Side-chain replacements in a minibinder against a Rubinisphaera DUF5666 protein

The target was the DUF5666 domain-containing protein from Rubinisphaera.

Target sequence: MSILNAWGGRLVLAACCLCLPATVQAQAPEPAITGTLKSIEAAGRLTQITVTDDQGQDYEVKLNARTDFQIRGSGDAGFVVPGQYLEGTGTLTNEQLFIQSVTIRPVMPGKRSTRRGGIAKLPPRPGQSKSAYMVGGEIEAIGPAPDYPDYTAVKLKAVRGPVIMLEKNYQLTIISDNPELLTEGATVELYGKAPPRNGQFNASGVLVKVEKFDSKEILGGGE

Starting minibinder: MIDLYELTDEEYERLKREMYRAFREFWREYVEESGGSSEDEEDNEEDMEFMFQMFWDLFRRLFRR

Predicted starting complex, target first:
Amino acid sequence: MSILNAWGGRLVLAACCLCLPATVQAQAPEPAITGTLKSIEAAGRLTQITVTDDQGQDYEVKLNARTDFQIRGSGDAGFVVPGQYLEGTGTLTNEQLFIQSVTIRPVMPGKRSTRRGGIAKLPPRPGQSKSAYMVGGEIEAIGPAPDYPDYTAVKLKAVRGPVIMLEKNYQLTIISDNPELLTEGATVELYGKAPPRNGQFNASGVLVKVEKFDSKEILGGGE
Amino acid sequence: MIDLYELTDEEYERLKREMYRAFREFWREYVEESGGSSEDEEDNEEDMEFMFQMFWDLFRRLFRR
């Protein structure tokens, strides 16, 4: 075994442990510009947004393939339905995986998720549960949890192992890179090292914060 | 500090492939030491692919400036 393999393994392990949302947020760099989404213009495969800062200055930002683009916000329970992609971390107890915070990565009507599903035990950490697991996948079915009236049972398609148990008041985060979810007036954080030039900002990262997504608007009411 | 935004498309894809190979080797060692999440090797391979997806999502956020 080379020293690089051992070092690479330690790096990967540390990164997996840091996937916890609170830890990542505490270490995030400061945005260069914070503003409001003024307009969205899509030309072919490219999306361009205009962001107005707190001084009233407009910046044009192109979302190319290298831009780390994310739309994030809370969601309602209507997102937790078959066909949606769910991921989270929880504690295994009695063959059931209890999750208090979940992420839904929306799958638009008529589309299918391209994300892989799976489940993996997380390495033990001091002060952390030794039964911690990370899970993700397309929701196959949801229903009541007979022995746990405050929980919703979720089964993920093609993911083996325990039944996922969502608490009654679980936290639900929506994460997407789909420009169709952009909403004028949303808060935008722009990341990048270069200053604006000619009203254009060369962003390495764009985070759009939406207060709350409405599942009926995004996924359609259906029935 | 690596800045993924500054890489060319070829450099980015090469880095991702190199990280994937290192992650795959780490995963094999992890499964051997811990027994993995399943006795089925195909299940552990699928878990590895899933975990690399999650790792790469995090890596992009941490190493972009």

All structures and binding outcomes here were predicted by computation, and none was measured in an experiment.

Round 1. Y12W and R65Y were made in the starting design, the first template. Tyr12 in helix 1 lay against target Arg66, while Arg65 at the C-terminus touched target Lys193 and made a backbone hydrogen bond to Ser204. Predicted binding was reduced. Trp12 still met Arg66, but Tyr65 moved to target Pro29 and Tyr191, and binder Tyr5 left target Arg66 and Asn202. The new packing apparently did not repay these losses.

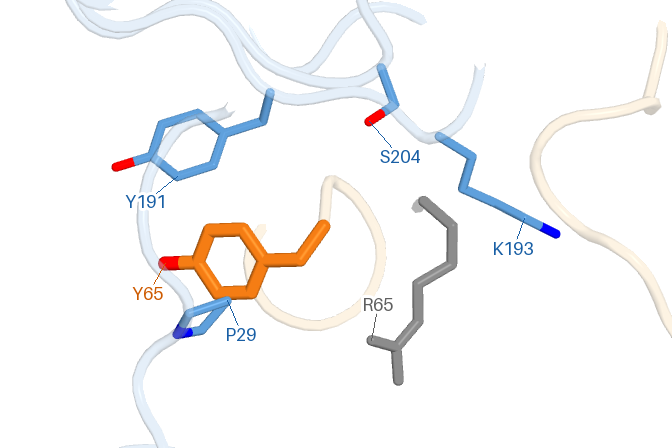
R65Y with target Pro29, Tyr191, Lys193 and Ser204, showing the old side chain in gray, the new one in orange and target residues in blue. Throughout, dashed lines are the polar contacts of just the one model drawn; the discussion ignores those that don't recur across predictions.

Round 2. F26A shortened a helix 1 residue resting on target Gly9 and Leu13, and D47E lengthened a helix 2 acid paired with target Arg160. The variant scored below the template. The binder shifted, and although Ala26 kept its neighbours, Glu47 lay against target Ala120 without the salt bridge. The longer side chain may have misplaced the charge.

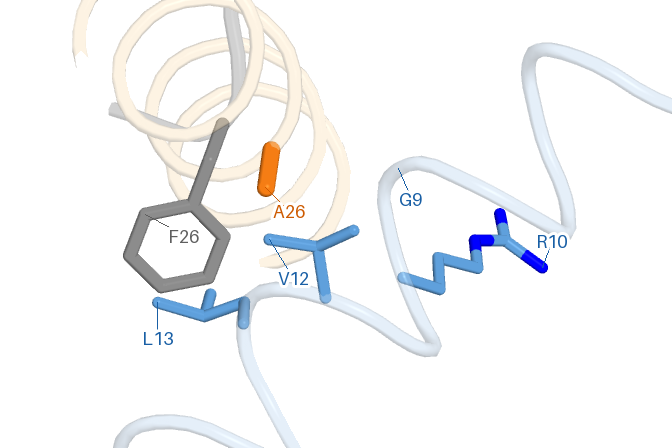
F26A with target Gly9, Arg10, Val12 and Leu13.

Round 3. E49D and D57F changed two helix 2 acids. Glu49 formed a salt bridge with target Arg116, as Asp57 did with Arg105 and Arg115. The modelled interaction got much weaker. The binder could not be placed reliably, so no new contacts could be read, though phenylalanine would plausibly be a poor partner for arginines that had shared a carboxylate.

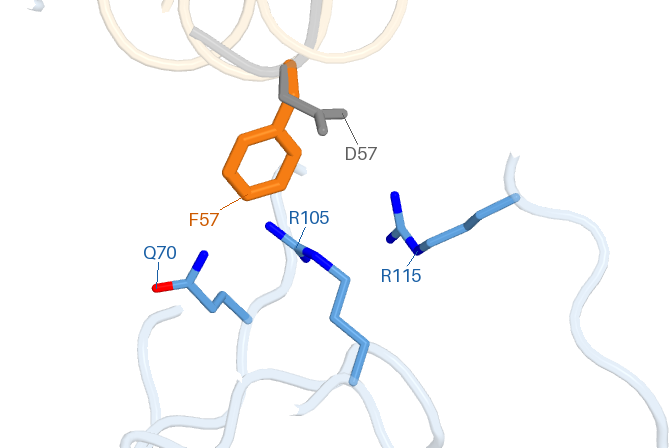
D57F with target Gln70, Arg105 and Arg115.

Round 4. T8W replaced a threonine in the N-terminal loop that made a backbone hydrogen bond to target Arg66, and E49Q neutralized the partner of target Arg116. Together they were predicted to destabilize the complex. Trp8 only grazed Arg66, while Gln49 held Arg116 by a hydrogen bond instead of a salt bridge. Binder Arg65 also came near target Lys193, possibly adding repulsion.

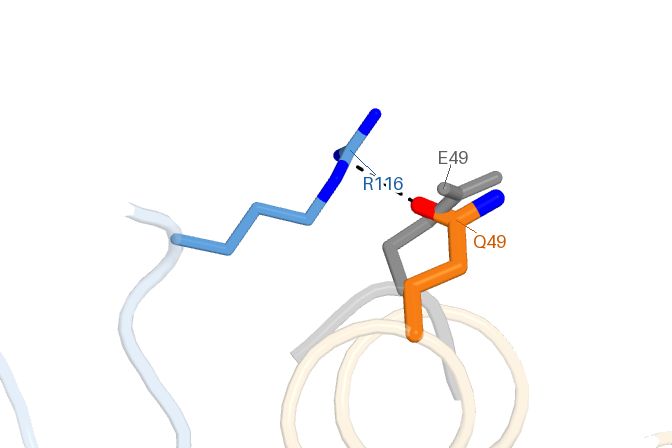
E49Q beside target Arg116.

Round 5. L7K was combined with Q53M. Leu7 in the N-terminal loop had a backbone hydrogen bond to target Arg66, and Gln53 in helix 2 hydrogen-bonded to target Tyr85 and the Arg116 backbone. The pair scored below the template. Lys7 preserved its bond, but Met53 merely lay along target Arg115 and Arg116, the binder moved, and its Asp57 lost target Arg105. The glutamine amide may have helped position the helix.

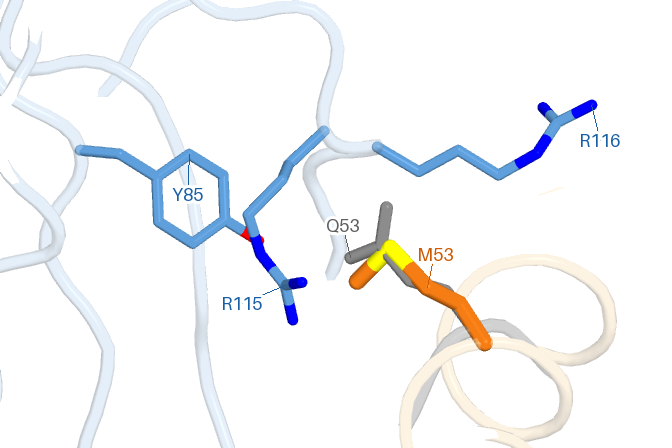
Q53M with target Tyr85, Arg115 and Arg116.

Round 6. Y5M altered an N-terminal loop residue that lay across target Arg66, Asn202, Ala203 and Ser204 and hydrogen-bonded to Asn202. E46A removed a helix 2 acid that just brushed target Gly117. Predicted binding was improved, and this design became the template. Met5 retained Arg66 and Ser204, and Ala46 remained marginal. Contacts were lost rather than gained, so they did not explain the result.

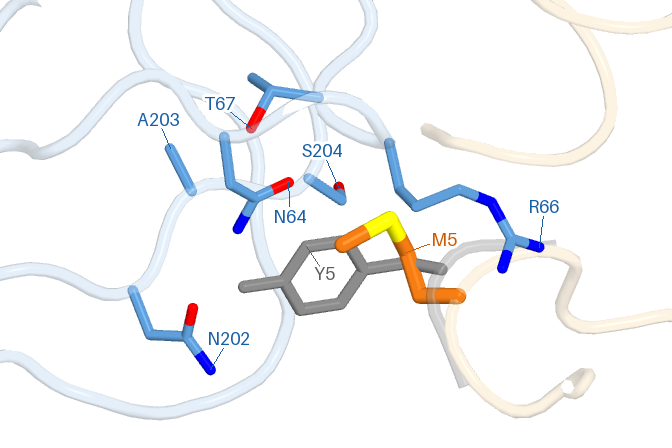
Y5M with target Arg66, Asn202, Ala203 and Ser204.

Round 7. F26I and L62Q changed residues that, in the new template, touched target Ala14 from helix 1 and target Val24 from helix 2, respectively. Predicted binding was sharply reduced. Ile26 had no lasting contact, Gln62 hardly reached target Thr23, and the binder shifted, separating its Trp27 and Tyr30 from target Ala120 and Lys121. Large hydrophobic groups here probably helped seat the binder.

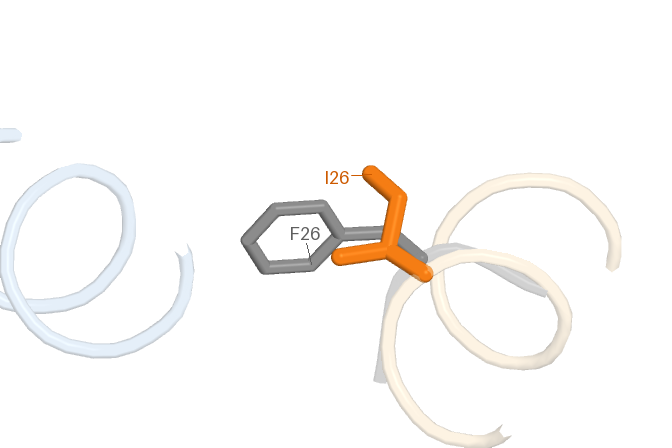
F26I, with the old binder overlaid on the new pose and no target residue near enough to draw.

Round 8. S37Y enlarged a residue in the loop between the helices that had no regular target partner, and E49W replaced the acid paired with target Arg116. Predicted binding was essentially unchanged, so the template stayed. Tyr37 reached target Ile119, Tyr133 and Arg160 through Pro162, while Trp49 lay on Arg116 without a salt bridge. Gain and loss may have cancelled, or neither mattered much.

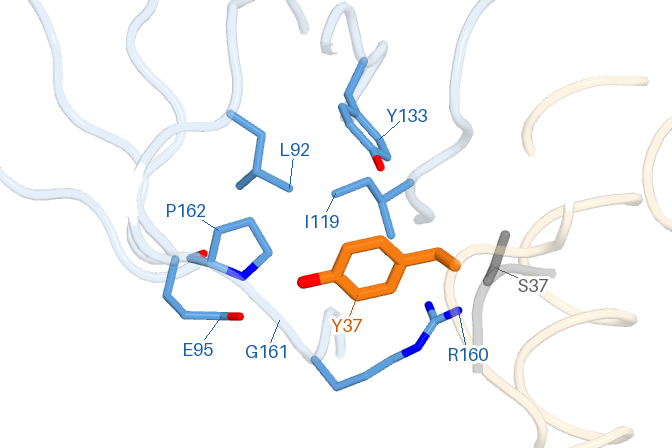
S37Y with target Ile119, Tyr133, Arg160, Gly161 and Pro162.

Round 9. D9W was paired with D47E. Asp9 in helix 1 formed a salt bridge with target Arg66, and Asp47 bridged to target Arg160 while hydrogen-bonding to the Ile119 backbone. The design scored far below the template. No dependable binding arrangement emerged. Removing one carboxylate and displacing another could account for this, but their effects could not be separated.

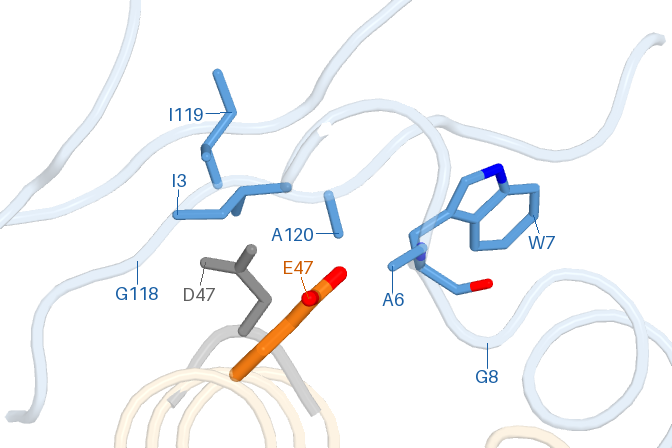
D47E with nearby target residues, including Gly118, Ile119 and Ala120.

Round 10. M54F and F55Y changed neighbours in helix 2. Met54 sat against target Glu87 and Met134, whereas Phe55 had no persistent contact. The modelled interaction got weaker. Tyr55 found target Leu13, Cys16 and Cys17, but Phe54 kept only Met134, and binder Glu49 lost its salt bridge. Flexible methionine may have fitted this surface better than a rigid ring.

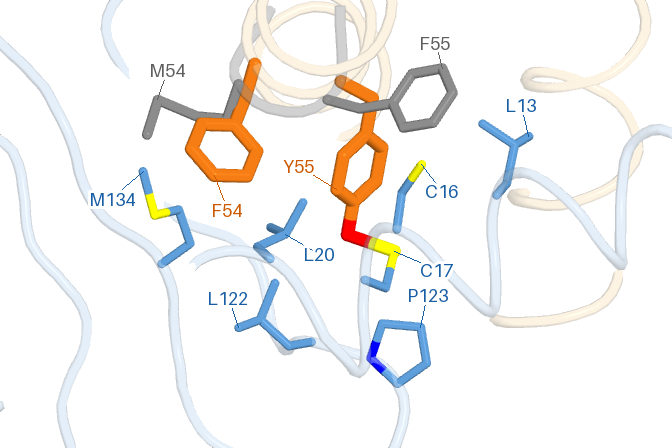
F55Y and M54F with target Leu13, Cys16, Cys17 and Met134.

Round 11. E11R and A22V altered two helix 1 residues, neither in steady contact with the target. They were predicted to destabilize the complex considerably. The new side chains found no partners either, yet binder Tyr30 lost target Lys121 and Pro123, and binder Leu4 lost its bond to target Arg66. Direct contacts offered no explanation, so the effect may have come through the binder's own packing or charge.

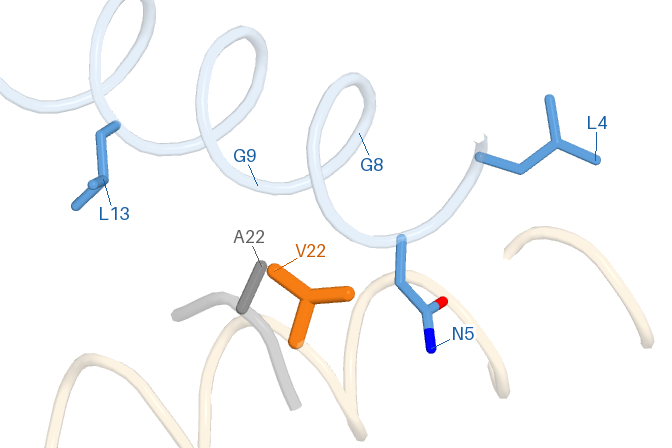
A22V with target Leu4, Asn5, Gly8, Gly9 and Leu13.

Round 12. D57N and R61Y removed two charges from helix 2, where Asp57 paired with target Arg115 and Arg61 sat near the like-charged target Arg72. Predicted binding was greatly reduced. Asn57 barely reached Arg115, and Tyr61 only skimmed target Pro29 and Asp68. Since asparagine is close to aspartate in shape, this result and round 3 suggested that charge mattered at position 57, although neither isolated it.

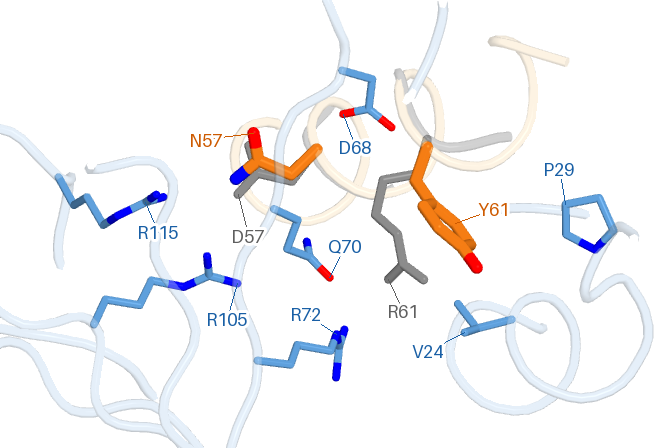
R61Y and D57N with target Pro29, Asp68, Arg72, Arg105 and Arg115.

Round 13. D47L and R64L put leucines into helix 2. Asp47 held target Ile119 and Arg160, while Arg64 touched target Asp68 and made a backbone hydrogen bond to Ser204. The modelled interaction got far weaker. The binder shifted, leaving Leu47 scarcely touching Ile119 and Leu64 scarcely touching Ser204. A likely contributor was that leucine could supply neither the salt bridge nor the hydrogen bond of Asp47.

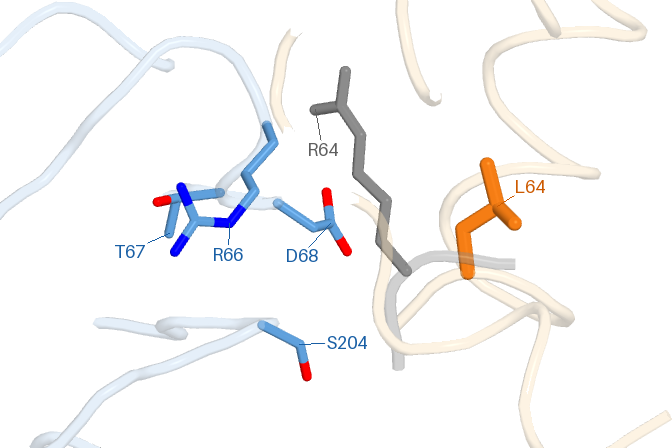
R64L with target Arg66, Thr67, Asp68 and Ser204.

Round 14. E33A removed a helix 1 acid with no consistent target contact, and R64W replaced the arginine beside target Asp68 and Ser204. The variant scored above the template and took its place. Trp64 hydrogen-bonded to Asp68 and spread over target Gln70, Tyr191, Gly205 and Leu207. An indole offers both a broad face and a hydrogen bond donor, unlike leucine, which probably suited this partly polar patch. Ala33 may also have contributed.

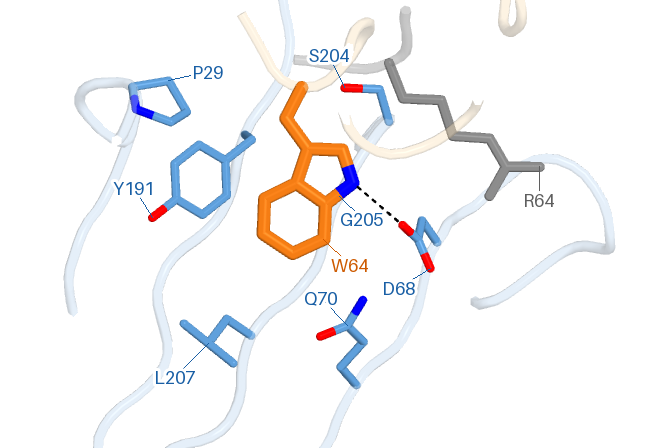
R64W with target Asp68, Gln70, Tyr191, Gly205 and Leu207, the old binder overlaid on the new pose.

Round 15. Y30T and F50L replaced two aromatics. Tyr30 in helix 1 hydrogen-bonded to the backbone of target Lys121 and touched Pro123, while Phe50 in helix 2 covered target Gly117 to Ile119 and Met134 to Gly136. Predicted binding was much reduced. Thr30 fell out of contact, and Leu50 lost Gly117 and Ile119. Threonine presumably lacked the reach, and a flat ring may better cover a glycine-rich surface.

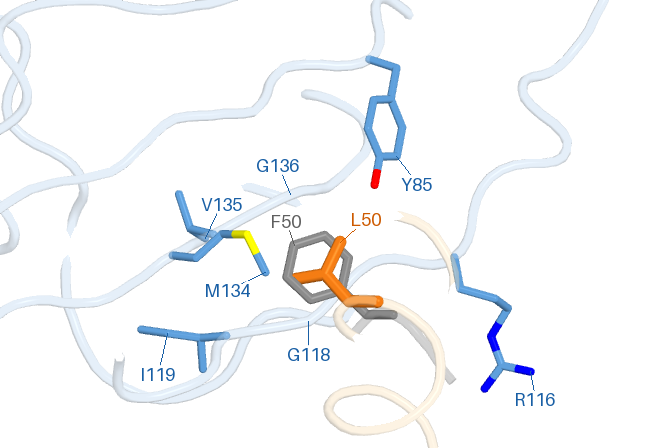
F50L with target Gly118, Ile119, Met134, Val135 and Gly136.

Round 16. G36E came with F63N. Gly36 in the connecting loop made a backbone hydrogen bond to target Arg160, and Phe63 in helix 2 made one to target Ser204 while touching target Trp7. The pair was predicted to stabilize the complex and was kept. Both backbone bonds survived, Asn63 gave up Trp7, and Glu36 added packing against target Lys121 and a hydrogen bond to Tyr133. That added grip was a plausible cause, though neither replacement was tested alone.

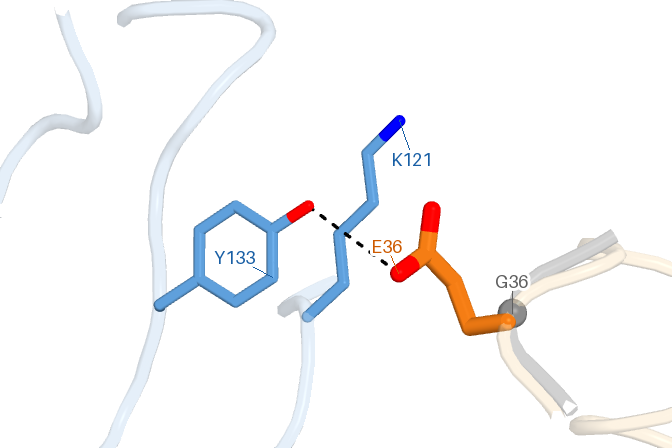
G36E with target Lys121 and Tyr133.

The best design carried Y5M, E33A, G36E, E46A, F63N and R64W. It scored far above the start in predicted binding, and its interface was modelled with confidence.

Final sequence: MIDLMELTDEEYERLKREMYRAFREFWREYVEASGESSEDEEDNEADMEFMFQMFWDLFRRLNWR

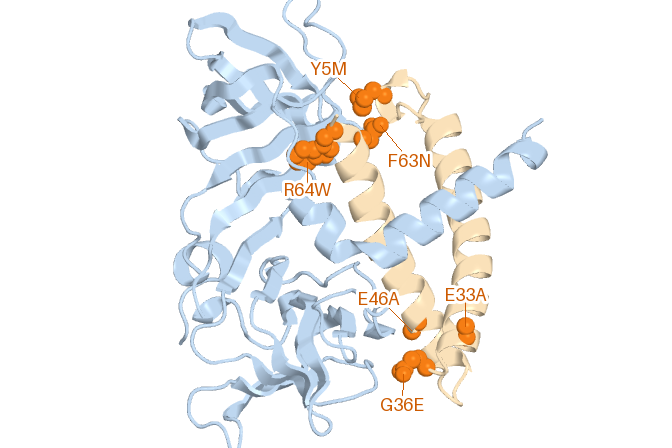
The whole final complex, with the target in pale blue, the binder in pale orange and side chains that differ from the start as orange spheres.

The predictions favored a binder whose helix 2 combined well-placed polar groups with broad packing surfaces. That meant a short acid at position 47 for target Arg160 and the Ile119 backbone, another at 57 for target Arg105 and Arg115, and an amide at 53 for target Tyr85. They also favored phenylalanine at 50 over the target's glycine-rich surface, flexible methionine at 54, and tryptophan at 64 between target Asp68 and Tyr191. Elsewhere, the preferred binder had aromatics at 26 and 30, glutamate at 36 reaching target Tyr133, and Met5 and Asp9 around target Arg66.

The predictions argued against lengthening or neutralizing binder Asp47, neutralizing Asp57, shrinking the contacting aromatics, or assuming that positions without target contacts were free to change. Extra aromatic bulk was not enough in itself, even where it added contacts. Because every replacement came in a pair, these preferences for single positions remained inferences.